# A minibinder for shikimate kinase: design review of a two-helix interface

The most distinctive residue of this site is a leucine on a target helix, which the starting binder surrounds with four side chains of its own. The target is shikimate kinase from the Bacteroidota/Chlorobiota group, an enzyme of the pathway that makes aromatic amino acids. The binder is a 94-residue minibinder. Nobody has measured binding here: every structure and every effect below is the output of a prediction model.

Target sequence: MYHQRIYLTGFMGTGKTTLGRVVANCLGWEFFDIDKEIEKDQGCTVAAIVLEKGEAEFRRLEVLKLMELSARDGAVISLGGGSLIDGANLRLCKETGLLVYLKADLNTIYHRVKKKTTRPLFRSENDSEMTEQEAMAKLKTLFEIRKPGYESADITVETEADNFGKSIDRIINRIRSRKPERKRKN

Starting binder sequence: NEEEIEEIEKEIESNKEFIRALLPFLKKFIKKLARLIEEAEENKDDEEAVEKIRRSIRALLVIIIIILIMIIEALEEIEELEEEIEELEEEEDQ

Here is the predicted structure of the unmutated complex.
Amino acid sequence: MYHQRIYLTGFMGTGKTTLGRVVANCLGWEFFDIDKEIEKDQGCTVAAIVLEKGEAEFRRLEVLKLMELSARDGAVISLGGGSLIDGANLRLCKETGLLVYLKADLNTIYHRVKKKTTRPLFRSENDSEMTEQEAMAKLKTLFEIRKPGYESADITVETEADNFGKSIDRIINRIRSRKPERKRKN
Amino acid sequence: NEEEIEEIEKEIESNKEFIRALLPFLKKFIKKLARLIEEAEENKDDEEAVEKIRRSIRALLVIIIIILIMIIEALEEIEELEEEIEELEEEEDQ
Repeated sequence: MYHQRIYLTGFMGTGKTTLGRVVANCLGWEFFDIDKEIEKDQGCTVAAIVLEKGEAEFRRLEVLKLMELSARDGAVISLGGGSLIDGANLRLCKETGLLVYLKADLNTIYHRVKKKTTRPLFRSENDSEMTEQEAMAKLKTLFEIRKPGYESADITVETEADNFGKSIDRIINRIRSRKPERKRKN
Repeated sequence: NEEEIEEIEKEIESNKEFIRALLPFLKKFIKKLARLIEEAEENKDDEEAVEKIRRSIRALLVIIIIILIMIIEALEEIEELEEEIEELEEEEDQ
């Protein structure tokens, strides 16, 4: 195996946790969700960390946790949605493992996220529920900000077009045969 | 200005804490790098072993450089914040 780490990126609602746990199981590796690891260390949610200590402090905790996880052998690491905006995080992932982007249509993401949460993710300033049109516009804005990191990935999984087993096979085959292969020269 | 200075001092301490958190990683990785360089020399006749070691050295160098850049940026932020405090203290004296 050429790489000892796989990093999963993409919006929530794209199946990062499900895919990541199955890939980790197939390889005999551990699965980590970076946000949950930070929350465990801090004793509170990411939302509470950002509210209490600010986004800059959260980003410092994030890079420190990513460094810790990137030093482990045999890890599948699910990144936060905004983790790759930071160039240090992106470069660390690209240099220490295989970066996988889980892609889905934004409309699909909206409906999956709306279905899974009792709290509106896309709340207006007046605490009223956003219209679908407003939520889609916000989602598109977030995507454009995050796009350079997502599109830097080594593998893009089209979660709607690819079946689950096929996606897993692509990732595992890539981790086992990623160029340059370990070879004897001379 | 006293409230502003206290907030700036909190930011300075946050930067110092970040640097302190980075130093153990830096030390660990520099020590590992030094060991890998020695190991490559010890195994220089085994091409497969040397190639594996060289890949590990390259990954460690990238990580070390990232840490050093983050430390430098935190130190620069501290310097800017300290200048901000000095400016606020001069305004208070007027």

That leucine is Leu64 of the target. In the starting model, Phe18, Ala21, Leu22 and Phe25 of binder helix 1 packed against it. Helix 2 of the binder lay alongside, with Ile63 and Ile66 on target Leu92, Ile67 on target Met67 and Met70 on target Val63. Polar contacts sat at one edge, where binder Ser14 and Asn15 hydrogen-bonded to target Arg60. Each step below was compared with the reference, meaning the best design up to that point.

## Alanine 21 to phenylalanine, glutamate 48 to glutamine

This step paired a change on helix 1 with one on helix 2, and the pair was predicted to be severely damaging; the reference stayed. Ala21 had packed on target Leu64, while Glu48 had no steady contact with the target. The model could no longer place the binder with confidence, so no new contacts can be read. Phenylalanine is much larger than alanine, and may have been too bulky beside Leu64.

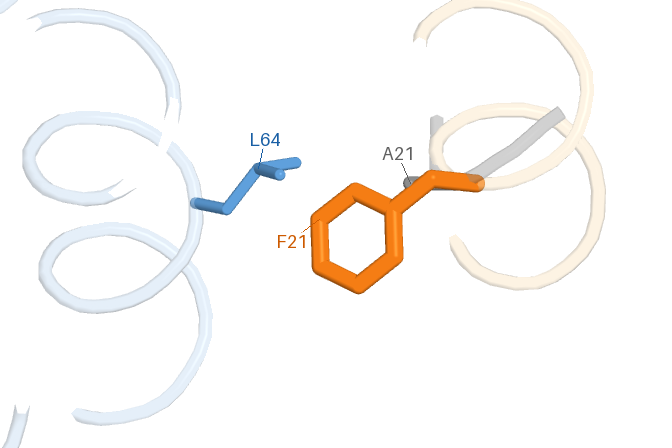
Alanine 21 to phenylalanine near target Leu64, with the old side chain in gray, the new one in orange and the target residue in blue. The close-ups each come from a single predicted structure, whose polar contacts are dashed; a bond that most other predictions lack is treated as absent in the text.

## Alanine 21 to serine, glutamate 48 to isoleucine, isoleucine 63 to phenylalanine, isoleucine 67 to leucine

With these four changes the binder was far less likely to bind, by the model, and the reference was kept. In the reference, Ala21 met target Leu64, Ile63 met Leu92 and Thr96, and Ile67 met Met67; Glu48 touched nothing steadily. The predicted placement became unreliable. The extra bulk of phenylalanine at 63 is one possible cause, but the four changes cannot be separated.

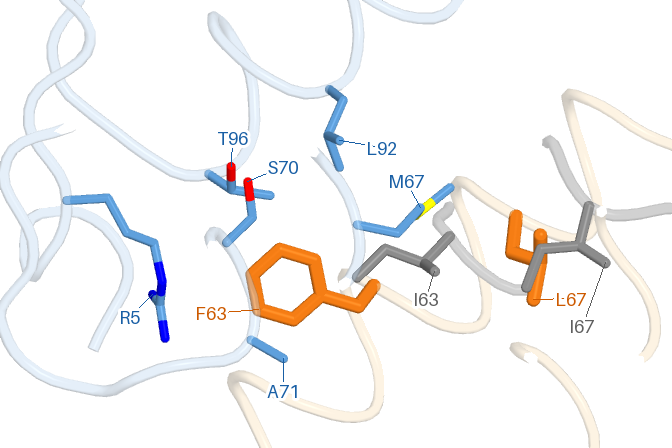
Isoleucine 63 to phenylalanine and isoleucine 67 to leucine, with target Arg5, Met67, Ser70, Ala71, Leu92 and Thr96.

## Leucine 22 to aspartate, isoleucine 66 to proline

Together these were expected to make a much weaker binder, and neither was carried forward. Leu22, on helix 1, had packed on target Leu64 and Met67; Ile66, on helix 2, had packed on target Leu92. No trustworthy binding arrangement remained. Aspartate probably suited position 22 poorly, since it would set a negative charge against two greasy side chains.

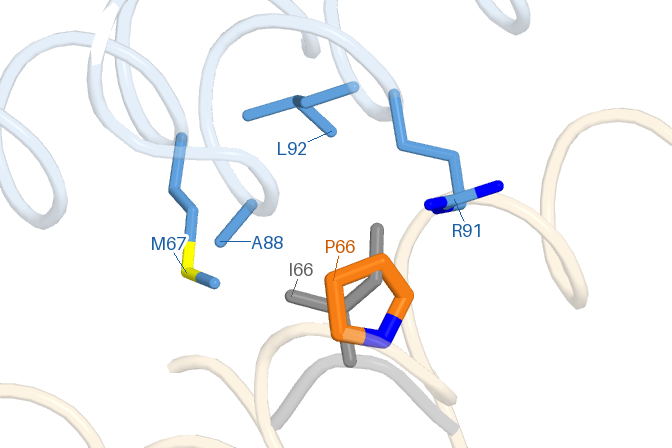
Isoleucine 66 to proline, with target Met67, Ala88, Arg91 and Leu92.

## Leucine 22 to lysine, isoleucine 67 to leucine

This pair, too, was predicted to be strongly damaging, and the reference did not move. Leu22 had covered target Leu64 and Met67, and Ile67 had also rested on Met67. The model lost its confidence in how the two proteins fit together. Lysine's positive charge is a likely poor match for the hydrophobic surface at 22, though the change at 67 may have contributed.

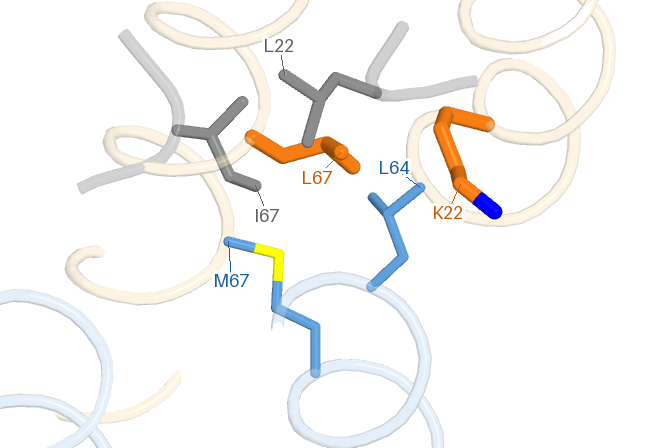
Leucine 22 to lysine and isoleucine 67 to leucine, with target Leu64 and Met67.

## Phenylalanine 25 to leucine, glutamate 38 to lysine, valine 62 to isoleucine, isoleucine 63 to threonine

The four changes were predicted to be damaging, though less drastically than those before, and the reference stayed. Leu25 kept the contact with target Leu64 but lost Glu68. Ile62 still met target Glu95, and Thr63 kept Leu92 but lost Thr96. Position 38 touched nothing before or after. Elsewhere, binder Lys32 gained a hydrogen bond to the backbone of target Ala71, and Phe18 lost Val63. Threonine's polarity may have been a drawback against Leu92, but the contacts do not settle which change mattered.

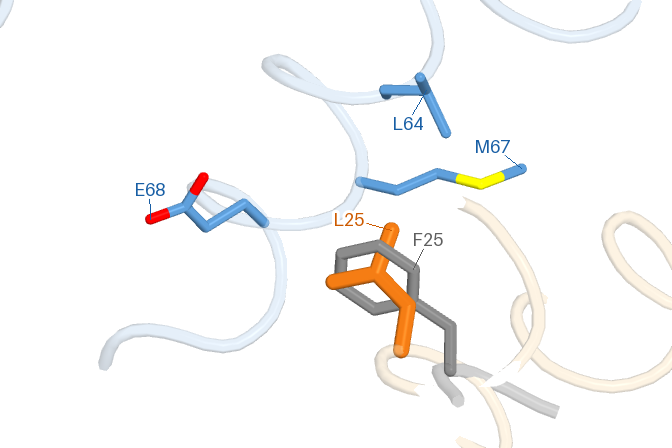
Phenylalanine 25 to leucine, with target Leu64, Met67 and Glu68.

## Phenylalanine 18 to aspartate, leucine 22 to methionine, glutamate 47 to glutamine, isoleucine 67 to glutamate

This combination was far less likely to bind, by the model, and was dropped. Phe18 had packed on target Arg60, Val63 and Leu64, Leu22 on Leu64 and Met67, and Ile67 on Met67; Glu47 had no steady contact. The binder's position on the target was no longer predicted with confidence. Two new negative charges, at 18 and 67, replaced hydrophobic side chains, which plausibly hurt.

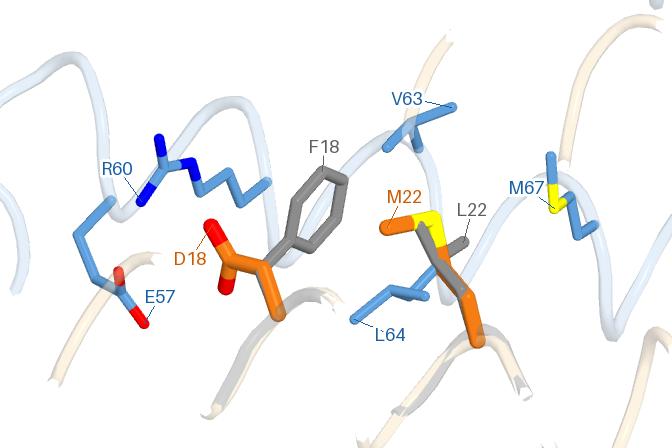
Phenylalanine 18 to aspartate and leucine 22 to methionine, with target Glu57, Arg60, Val63, Leu64 and Met67.

## Leucine 22 to alanine, phenylalanine 25 to valine

Both changes trimmed helix 1, and the result was expected to be a much weaker binder; the reference held. Leu22 had reached target Leu64 and Met67, and Phe25 had reached Leu64 and Glu68. Again no dependable placement emerged. The joint loss of hydrophobic bulk around Leu64 is the likeliest reason.

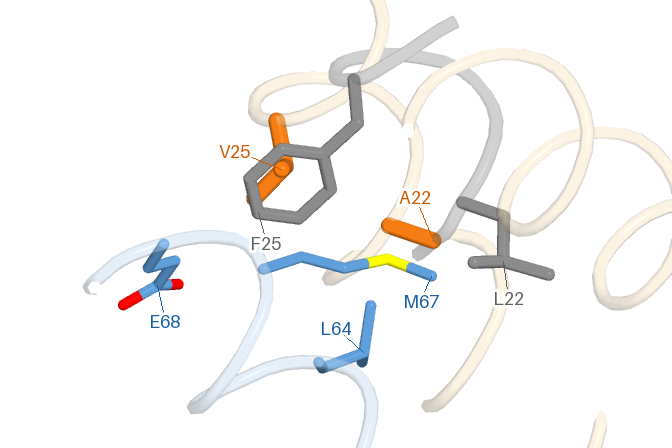
Leucine 22 to alanine and phenylalanine 25 to valine, with target Leu64, Met67 and Glu68.

## Lysine 52 to tyrosine, isoleucine 63 to valine

This pair was predicted to be advantageous and became the new reference. On helix 2, Val63 kept target Leu92 and gave up Thr96. Tyr52, where lysine had made no steady contact, now only grazed target Arg178. These contacts do not explain the gain, and the two changes were not tested apart.

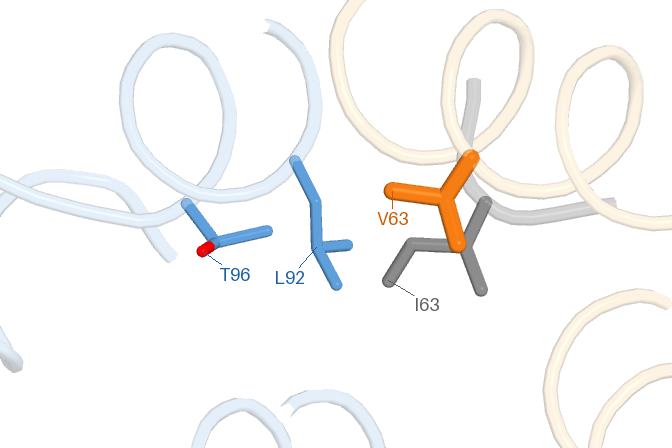
Isoleucine 63 to valine, with target Leu92 and Thr96.

## Glutamate 11 to arginine, leucine 22 to glutamate, lysine 32 to arginine, isoleucine 66 to valine

These four changes were predicted to be severely damaging, and none was kept. In the reference, Leu22 packed on target Leu64 and Met67, and Ile66 on Ala88 and Arg91. Lys32 came only faintly near Met1, and Glu11 had no steady contact. The predicted complex lost its definition. A negative charge at 22, facing Leu64 and Met67, is a reasonable suspect.

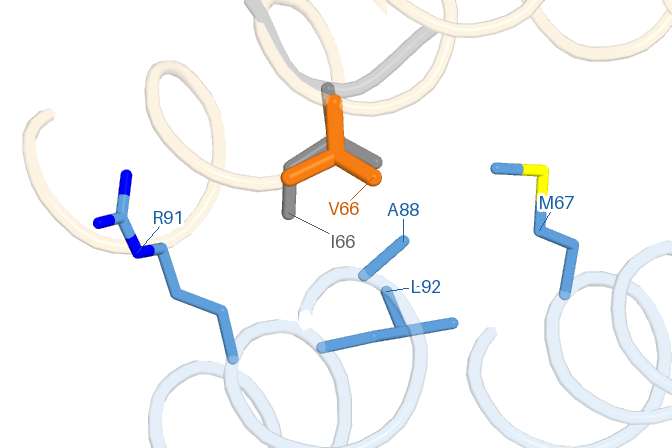
Isoleucine 66 to valine, with target Met67, Ala88, Arg91 and Leu92.

## Glutamate 11 to asparagine, methionine 70 to arginine

The pair was expected to give a stronger binder and was carried forward. On helix 1, Asn11 gained a hydrogen bond to target Arg60. On helix 2, Met70 had packed on target Val63 and Met67; Arg70 kept Val63, formed a salt bridge with Asp86 and hydrogen-bonded to Asn89. Ile66 also gained Leu92, while Ser14 lost its bond to Arg60 and Phe25 lost Leu64. The opposite charges of Arg70 and Asp86 may have helped, but Asn11 could share the credit.

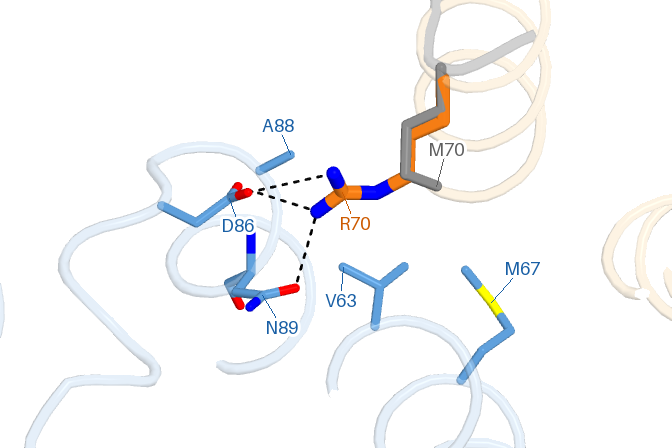
Methionine 70 to arginine, with target Val63, Met67, Asp86, Ala88 and Asn89.

## Asparagine 15 to glycine, phenylalanine 29 to valine

Here the prediction was essentially unchanged: the pair was tolerated, but did not replace the reference. Position 15 stayed only loosely near target Arg60. Phe29 had packed on target Met67 and Ala71, and the smaller Val29 held neither steadily. Around Arg60, binder Ser14 gained a hydrogen bond and Glu77 a salt bridge, while Asn11 lost its hydrogen bond. Those polar gains may have offset the lost packing.

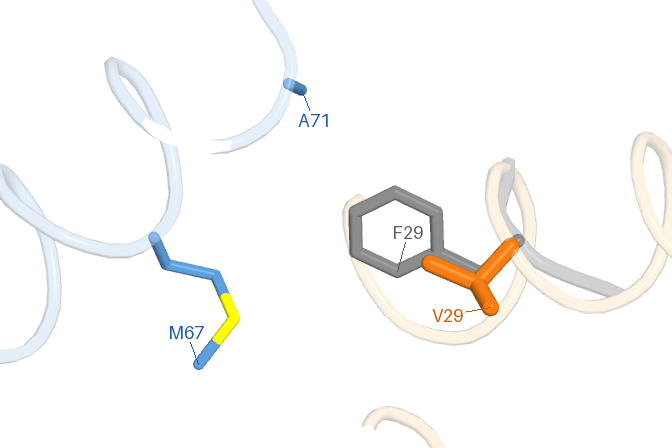
Phenylalanine 29 to valine, with target Met67 and Ala71.

## Valine 62 to isoleucine, isoleucine 66 to histidine

By the model, the binder with these two helix 2 changes was more likely to bind, and it became the reference. Ile62 kept target Glu95, gained Thr96 and lost Arg91. His66 kept Leu92, gained Ala88 and also lost Arg91. The whole pose shifted: Ser14 bonded to Arg60 again but no longer to Glu57, Leu22 regained Met67, and Lys32 hydrogen-bonded to the backbone of Ala71. Asn11 lost Arg60, and Arg55 lost Pro180. With so much moving, the gain cannot be assigned to either change.

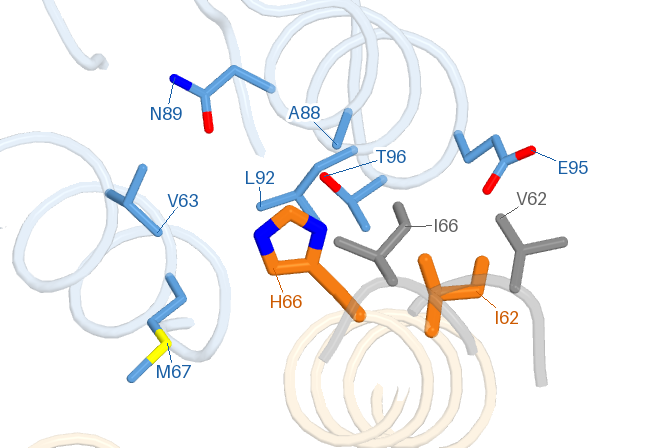
Valine 62 to isoleucine and isoleucine 66 to histidine, with target Val63, Met67, Ala88, Asn89, Leu92, Glu95 and Thr96.

## Serine 14 to glycine, proline 24 to alanine, phenylalanine 25 to leucine, glutamate 80 to glutamine

This set was predicted to be advantageous and was carried forward. Gly14 lost the hydrogen bond to target Arg60, but Asn11 regained one. Leu25 kept Leu64 and gave up Met67 and Glu68, while Phe29 picked up Met67. Positions 24 and 80 made no steady contact before or after. On the debit side, Glu17 now sat near target Glu57, a like charge, and His66 lost Ala88. Leucine at 25 is smaller but still hydrophobic, which may be why it was accepted; the contacts do not explain the improvement itself.

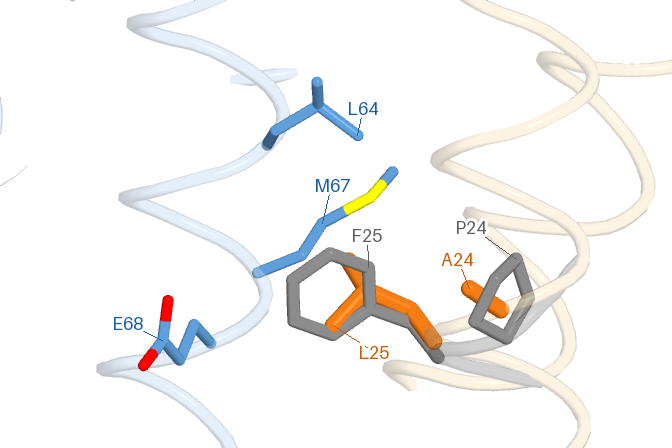
Proline 24 to alanine and phenylalanine 25 to leucine, with target Leu64, Met67 and Glu68.

## Alanine 21 to glycine, valine 50 to tyrosine

These changes made next to no predicted difference, so the reference was retained. Ala21 had packed on target Leu64, and Gly21 kept only a faint contact. Position 50 met nothing steadily with either residue. The methyl group lost at 21 is small, which fits a small effect.

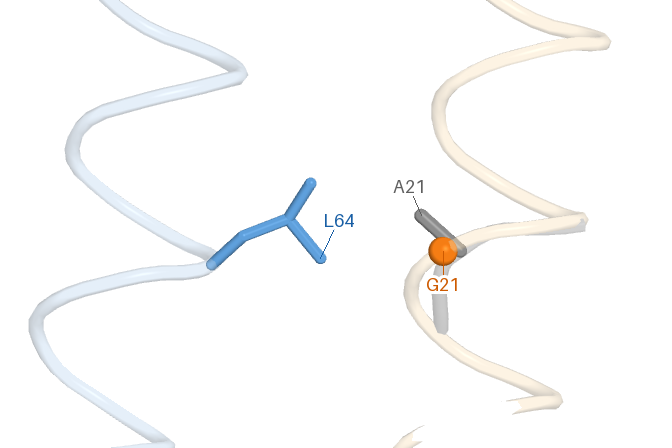
Alanine 21 to glycine, with target Leu64.

## Asparagine 15 to serine, phenylalanine 29 to proline, tyrosine 52 to histidine, serine 56 to aspartate

The four together were expected to make a weaker binder, and the reference stood. Ser15 gained a hydrogen bond to target Arg60, but Pro29 kept little of Phe29's packing on Met67 and Ala71. In the reference, Tyr52 packed on target Gln4 and Asp73, and Ser56 hydrogen-bonded to both. His52 lost that contact, and Asp56 sat near Asp73. Lys32 did gain a salt bridge with Asp73, but Asn11 lost Arg60, Leu22 lost Met67 and Arg55 lost Gln4. Repulsion between Asp56 and Asp73 probably contributed.

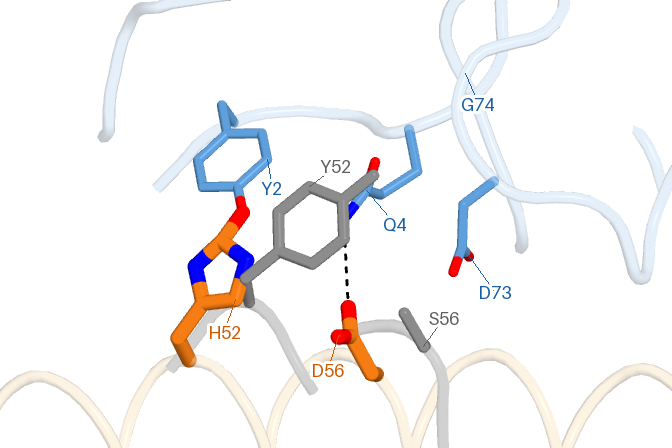
Tyrosine 52 to histidine and serine 56 to aspartate, with target Tyr2, Gln4, Asp73 and Gly74.

## The design that stands

The best design overall is the one that took in glycine 14, alanine 24, leucine 25 and glutamine 80. It is predicted to be a far stronger binder than the start, and its modelled interface is confident.

Final binder sequence: NEEEIEEIEKNIEGNKEFIRALLALLKKFIKKLARLIEEAEENKDDEEAVEYIRRSIRALLIVIIHILIRIIEALEEIEQLEEEIEELEEEEDQ

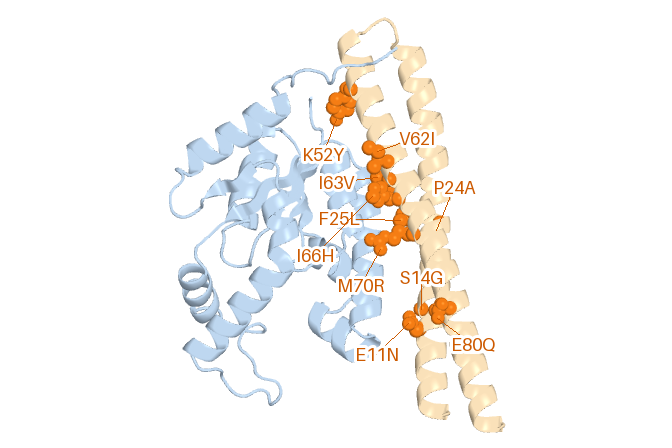
The whole final complex, with the target in pale blue, the binder in pale orange and the side chains that differ from the start as orange spheres.

## What this target wants from a binder

The predictions favor a hydrophobic stripe on helix 1 facing target Leu64 and Met67. Leucine at 22 is the safest choice: aspartate, lysine, glutamate, alanine and methionine there all came with severe predicted losses, though always beside other changes. Phe18 is worth keeping for similar reasons, on thinner evidence. Position 21 should stay small, and position 25 can carry phenylalanine or leucine. At 29, phenylalanine gives the fuller packing, although valine was tolerated.

On helix 2, valine at 63, isoleucine at 62 and histidine at 66 all belong to the best design, but none was tested alone. Isoleucine at 67 is best left in place until leucine has been tried by itself. Arginine at 70 suits the edge near target Asp86 and Asn89.

Around target Arg60, a polar side chain such as Asn11 is useful, and the hydrogen bond can pass between neighboring binder positions. Near target Gln4 and Asp73, tyrosine at 52 and serine at 56 fit the model well. What to avoid is charge against the Leu64 and Met67 surface, bulk at 21, and negative charge beside Asp73. Glu17, close to target Glu57, remains an untested place to look next.